# Antibody replacements against an Allomuricauda Lacal_2735 family protein

An arginine stands out on one helix of the target, a Lacal_2735 family protein from Allomuricauda, amid a mostly helical site of greasy and polar side chains.

Target: MFNFLRNKPDCPPLCQLDQLYKHTISKLPINEKIAYCERLLESSRFQLSHSCPKKDLGHFKNLVLAAEAELQQLRSIR

Starting antibody Fv: VH: QVQLVQSGAELKKPGSSVKVSCKASGYTFTGPYINWVKQAPGQGLEWIGRINLNNGKTHYNQDFKDKATLTVDKSTNTAYMELSSLRSEDTAVYYCAREWAIILDDWGQGTLVTVSS VL: DIQMTQSPSTLSASVGDRVTITCKASENINKWLSWYQQKPGKAPKLLIYGASLLQTGVPSRFSGSGSGTDFTLTISSLQPDDFATYYCGQVRSDPYTFGQGTKVEVK

All structures and binding effects here are computed, not measured. Binder residues are marked HC (heavy chain) or LC (light chain) and numbered sequentially along each; unmarked residues are the target's. Each mutant is compared with the parent sequence, the best design so far.

## HC p.Ala101Leu

Problem: What does a larger side chain do in CDR-H3?

Solution: Predicted affinity falls sharply, and no reliable pose emerges. HC Ala101 nestles against Tyr36 and Leu40, its backbone hydrogen-bonding to Ser43. Leucine may not fit there.

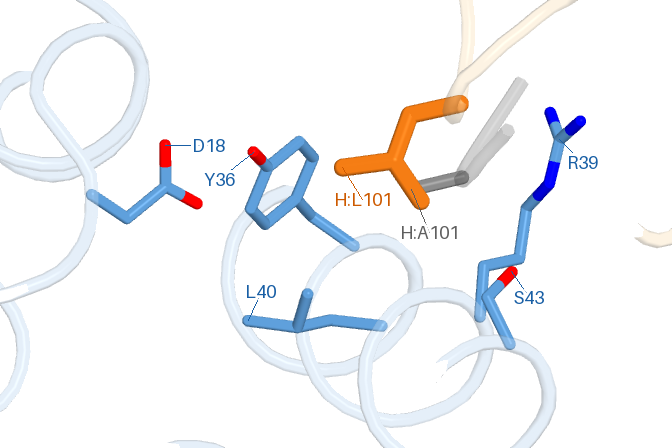
HC p.Ala101Leu near Tyr36, Leu40 and Ser43, with old side chain gray, new orange and target blue. Only one of the repeated predictions is pictured each time, with dashes for its possible hydrogen bonds; a bond that most other predictions lack is treated as absent in the text.

## HC p.Thr28Asn, HC p.Ile102Glu, LC p.Trp32His

Problem: How do polar replacements across three loops fare?

Solution: Predicted affinity falls steeply, leaving the pose uncertain. In the parent sequence, HC Thr28 grazes Gln47, HC Ile102 lies against Arg39, and LC Trp32 covers Ile25, Leu28 and Tyr36. Lost hydrophobic surface may be responsible.

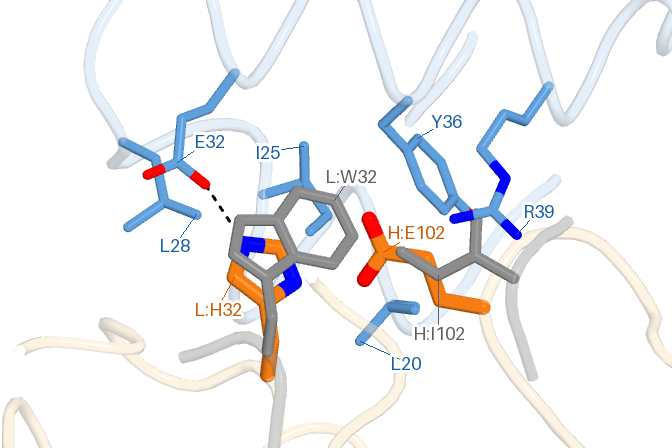
LC p.Trp32His and HC p.Ile102Glu near Ile25, Tyr36 and Arg39.

## LC p.Gly50His, LC p.Leu53Ile

Problem: What follows from reshaping CDR-L2?

Solution: Predicted affinity falls far, with no dependable pose. LC Gly50 skims Leu20 and Thr24, while LC Leu53 rests on Leu20 and His23. A ring or a shifted branch could crowd this approach.

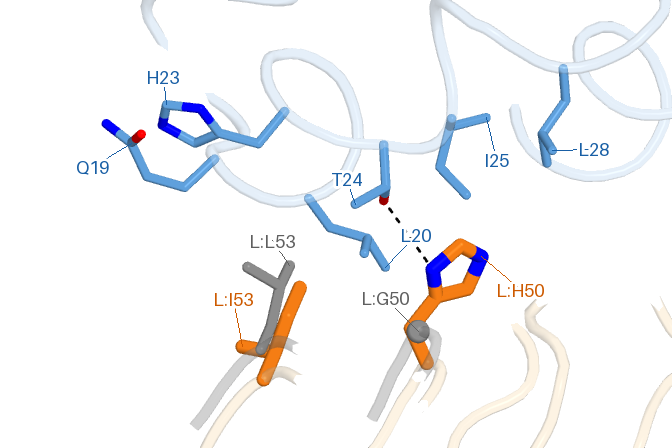
LC p.Gly50His and p.Leu53Ile near Leu20, His23 and Thr24.

## HC p.Thr28Val, HC p.Pro32Phe

Problem: What happens when CDR-H1 becomes greasier?

Solution: The mutant cannot be placed confidently, and predicted affinity falls sharply. HC Pro32 fits against Glu42, Ser43 and Phe46, where phenylalanine may be too large, though the valine's part is unknown.

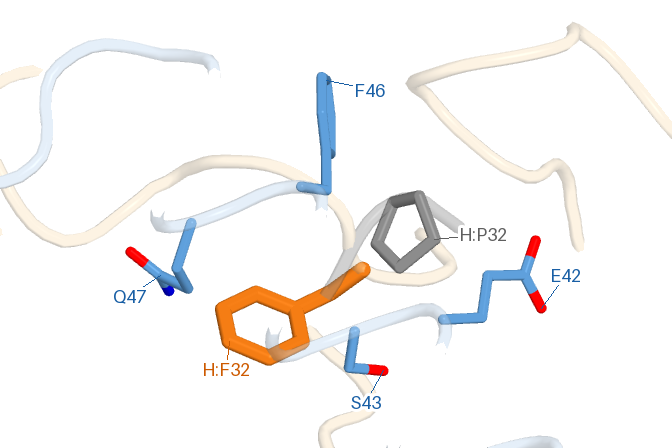
HC p.Pro32Phe near Glu42, Ser43 and Phe46.

## HC p.Gly31Asn, HC p.Trp100Tyr, LC p.Arg92Lys

Problem: How do these replacements in CDR-H1, CDR-H3 and CDR-L3 fare?

Solution: Predicted affinity falls heavily, without a trustworthy pose. HC Gly31 lies beside Ser43 and Phe46, HC Trp100 spans Leu40, Ser43, Ser44 and Phe60, and LC Arg92 salt-bridges Glu32. Tyrosine covers less surface and lysine has shorter reach, but neither is tested alone.

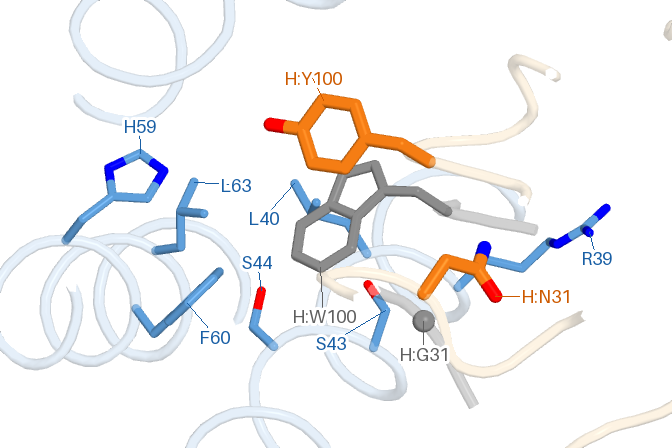
HC p.Trp100Tyr and p.Gly31Asn near Leu40, Ser43 and Phe60.

## HC p.Thr28Gly, HC p.Leu53Ile

Problem: What comes of trimming CDR-H1 and moving a branch in CDR-H2?

Solution: Predicted affinity rises, making this the parent sequence. HC Gly28 gives up a faint touch on Gln47, and HC Ile53 meets Phe46 as leucine does. Elsewhere, HC Ala101 leaves Leu40 and LC Tyr96 loses its hydrogen bond to Arg39. These contacts do not explain the gain.

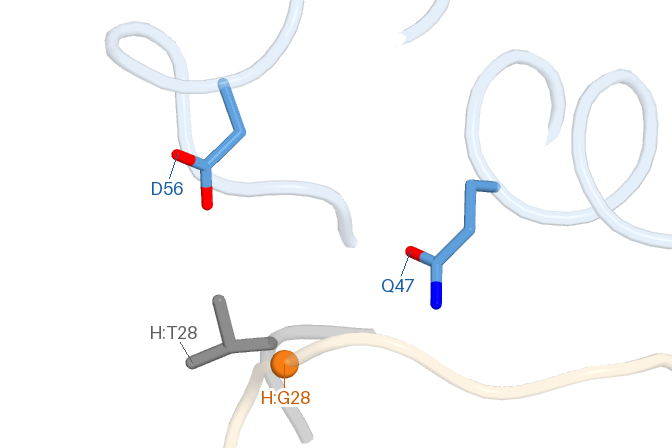
HC p.Thr28Gly near Gln47 and Asp56.

## HC p.Thr30Lys, LC p.Tyr96Arg

Problem: What does positive charge do in CDR-H1 and CDR-L3?

Solution: Predicted affinity holds steady, so the parent sequence stays. HC Lys30 gains a backbone hydrogen bond to Gln47, but LC Arg96 brings like charge near Arg39, and HC Asn52 loses its bond to Glu42. The effects may cancel.

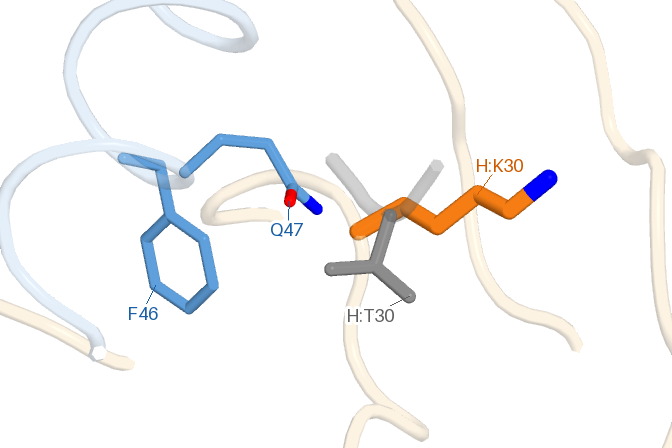
HC p.Thr30Lys near Phe46 and Gln47.

## HC p.Pro32Glu, HC p.Tyr33Leu, LC p.Tyr96Gln

Problem: What follows from removing three rings in CDR-H1 and CDR-L3?

Solution: Predicted affinity falls sharply, and the pose is unresolved. Leucine cannot supply HC Tyr33's hydrogen bond to Glu42, and HC Glu32 may repel that same acid. LC Tyr96 only brushes Arg39.

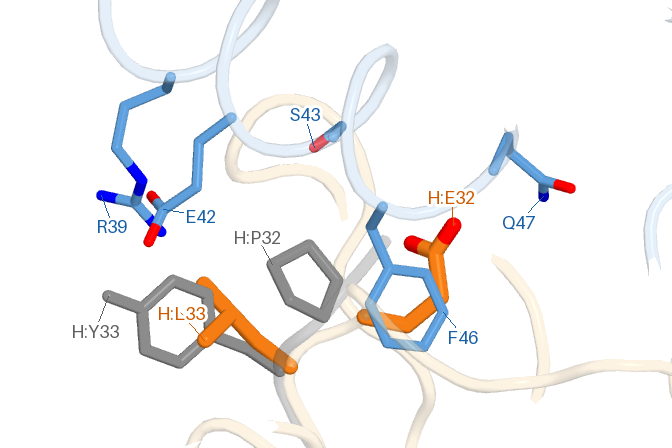
HC p.Pro32Glu and p.Tyr33Leu, laid onto the earlier pose, near Glu42 and Phe46.

## LC p.Trp32Leu

Problem: How does a smaller hydrophobic residue fare in CDR-L1?

Solution: Predicted affinity rises, and the replacement is kept. Tryptophan contacts Ile25, Leu28 and Tyr36 and hydrogen-bonds to Glu32; leucine settles against Leu20, Thr24 and Ile25. HC Ile102 also reaches Leu20 and HC Ala101 regains Leu40, suggesting a snugger fit.

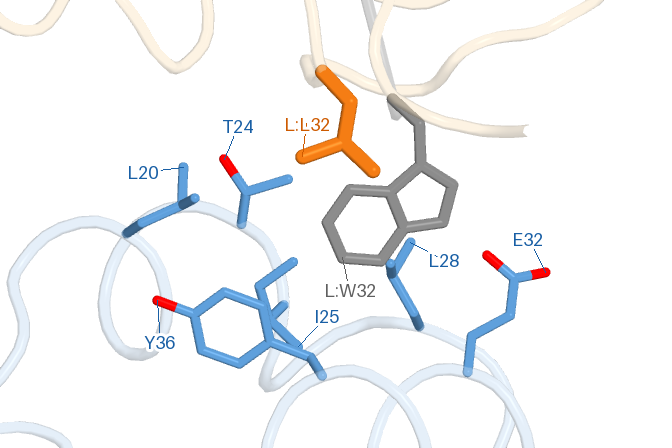
LC p.Trp32Leu near Leu20, Thr24, Ile25 and Glu32.

## LC p.Leu32Asn

Problem: What does a similarly sized amide do here?

Solution: Predicted affinity falls. Asparagine loses Leu20 and Thr24 and scarcely reaches Ile25, so this patch seems to favor hydrocarbon.

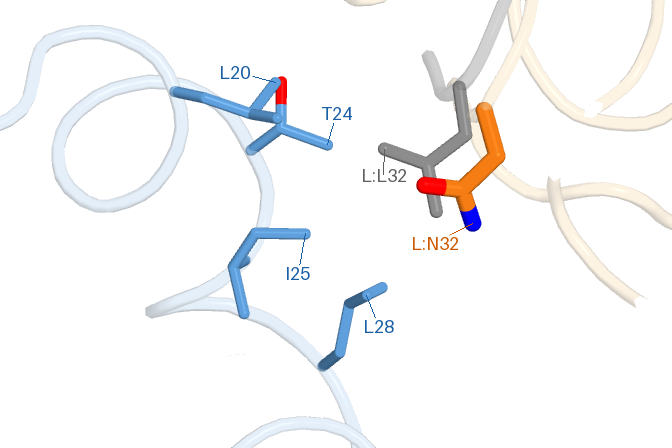
LC p.Leu32Asn near Leu20, Thr24 and Ile25.

## HC p.Ala101Ile

Problem: How does a beta-branched residue fare in CDR-H3?

Solution: The mutant's predicted affinity falls. Isoleucine keeps alanine's packing on Tyr36, Arg39 and Leu40, but loses the backbone bond to Ser43, while HC Phe29 loses one to Gln47. Its bulk may displace the loops.

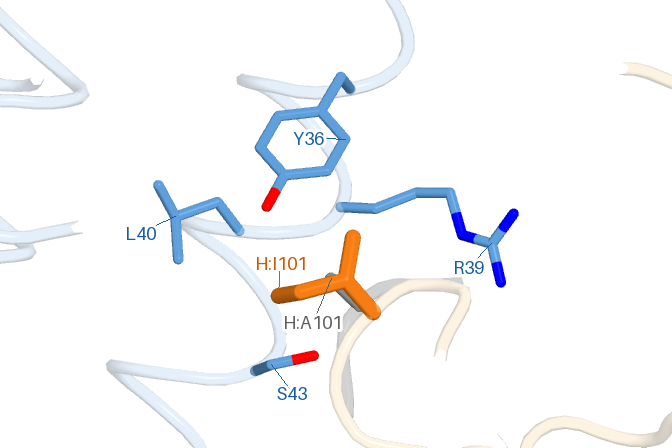
HC p.Ala101Ile near Tyr36, Arg39, Leu40 and Ser43.

## HC p.Ala101Gln

Problem: What about a flexible, polar side chain here?

Solution: Predicted affinity falls. Glutamine retains Tyr36 and Leu40 but loses the backbone bonds to Arg39 and Ser43, and HC Trp100 slips off Leu40 and Leu63. Space again appears limited.

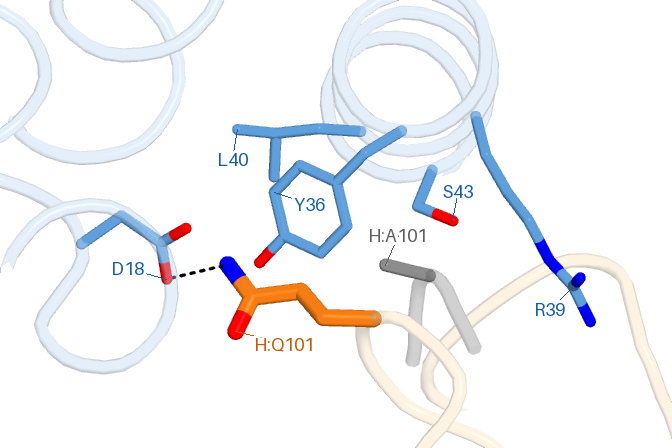
HC p.Ala101Gln near Tyr36, Arg39, Leu40 and Ser43.

## LC p.Leu32Tyr

Problem: What does a hydroxyl-bearing ring do in CDR-L1?

Solution: A fall in predicted affinity follows. Like tryptophan, tyrosine contacts Ile25 and Leu28 and hydrogen-bonds to Glu32, but misses Leu20 and Thr24. That packing apparently outweighs the bond.

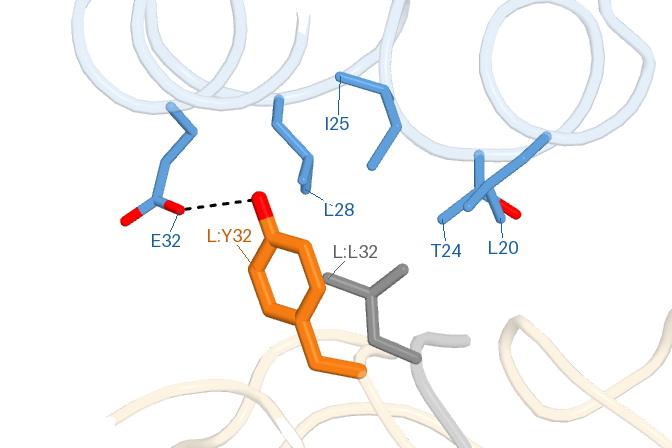
LC p.Leu32Tyr near Leu20, Ile25 and Glu32.

## HC p.Gly31Ser, HC p.Glu99Ser, HC p.Ala101Pro

Problem: How do two serines and a proline fare in CDR-H1 and CDR-H3?

Solution: Predicted affinity rises, and all three are kept. HC Ser31, like glycine, grazes Ser43 and Phe46, while HC Ser99 gives up the Arg39 salt bridge. HC Pro101 preserves alanine's packing and backbone bond to Arg39, though not to Ser43. HC Gly28 now hydrogen-bonds to Ser51, and HC Phe29 reaches Phe60. Compact proline may steady the loop, but credit cannot be divided.

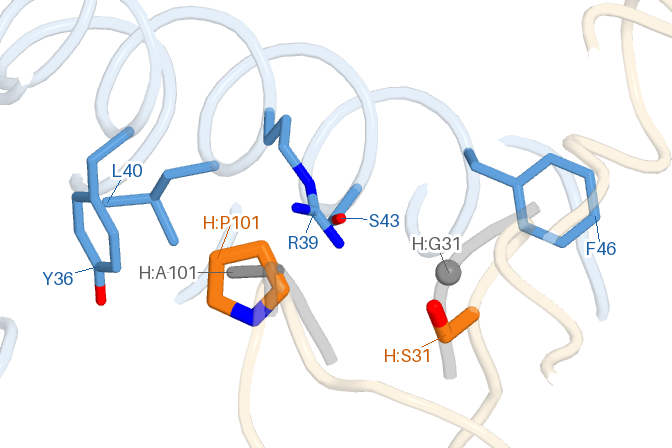
HC p.Ala101Pro and p.Gly31Ser near Tyr36, Arg39, Leu40 and Phe46.

## HC p.Tyr33Trp, LC p.Lys31Leu

Problem: What comes of enlarging a CDR-H1 ring and removing a CDR-L1 charge?

Solution: Predicted affinity barely moves, and the parent sequence stands. LC Leu31 keeps lysine's packing on His23 and Thr24 without like charge near Lys27. HC Trp33 loses tyrosine's Glu42 bond, but HC Asn55 supplies one, perhaps compensating.

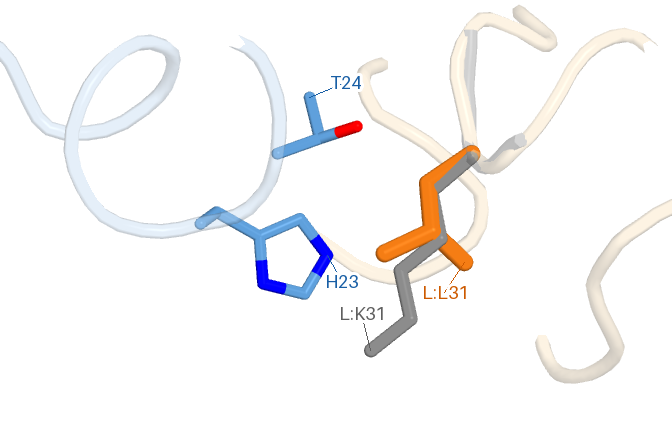
LC p.Lys31Leu near His23 and Thr24.

## HC p.Tyr33Trp, HC p.Ser99Pro

Problem: How does that tryptophan fare alongside another CDR-H3 proline?

Solution: Predicted affinity is about level, so neither is kept. HC Trp33 now matches tyrosine's Arg39 packing and Glu42 bond, and HC Pro99, like serine, only brushes Arg39. New packing on Glu42 and Phe46 may offset HC Gly28's lost bonds to Gln47 and Ser51.

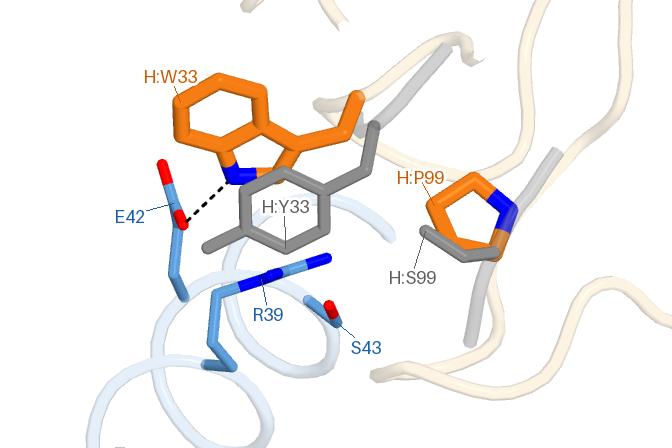
HC p.Tyr33Trp and p.Ser99Pro near Arg39, Glu42 and Ser43.

## HC p.Tyr27Ile, HC p.Ile53Val

Problem: What do smaller residues do in CDR-H1 and CDR-H2?

Solution: The parent sequence stays, as predicted affinity is essentially unchanged. HC Ile27 keeps Ser51 but loses Pro53, and HC Val53 still meets Phe46. HC Gly28 again loses its bonds while packing grows nearby.

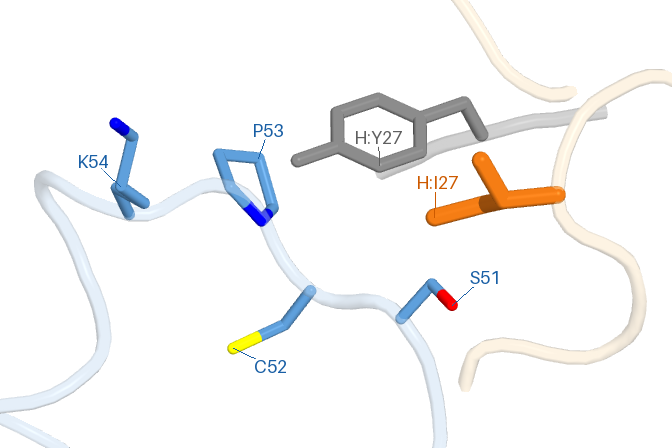
HC p.Tyr27Ile near Ser51 and Pro53.

## What the target wants

The best design carries HC p.Thr28Gly, p.Gly31Ser, p.Leu53Ile, p.Glu99Ser and p.Ala101Pro, plus LC p.Trp32Leu. Its modelled interface is confident, and its predicted affinity is far above the start.

Final sequence: VH: QVQLVQSGAELKKPGSSVKVSCKASGYGFTSPYINWVKQAPGQGLEWIGRININNGKTHYNQDFKDKATLTVDKSTNTAYMELSSLRSEDTAVYYCARSWPIILDDWGQGTLVTVSS VL: DIQMTQSPSTLSASVGDRVTITCKASENINKLLSWYQQKPGKAPKLLIYGASLLQTGVPSRFSGSGSGTDFTLTISSLQPDDFATYYCGQVRSDPYTFGQGTKVEVK

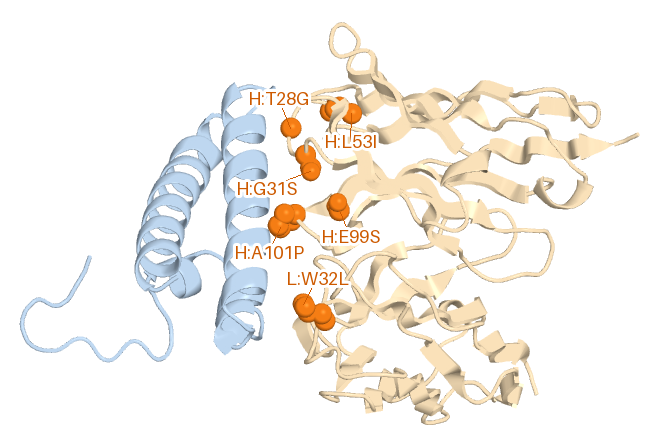
The final complex, with target pale blue, binder pale orange and changed side chains as orange spheres.

The predictions favor close hydrophobic fit: compact proline or alanine at HC 101 against Tyr36 and Leu40, and leucine at LC 32 against Leu20, Thr24 and Ile25. They support keeping HC Trp100 on Leu40 and Phe60, HC Ile102 on Arg39, HC Pro32 on Phe46, LC Gly50 and Leu53 beside His23, and LC Arg92 opposite Glu32, although these are only changed in combinations.

An aliphatic residue at HC 53 suits Phe46, and an aromatic hydrogen-bond donor at HC 33 suits Glu42. A salt bridge to Arg39 appears dispensable. The predictions most clearly disfavor leucine, isoleucine or glutamine at HC 101, and asparagine or aromatic rings at LC 32.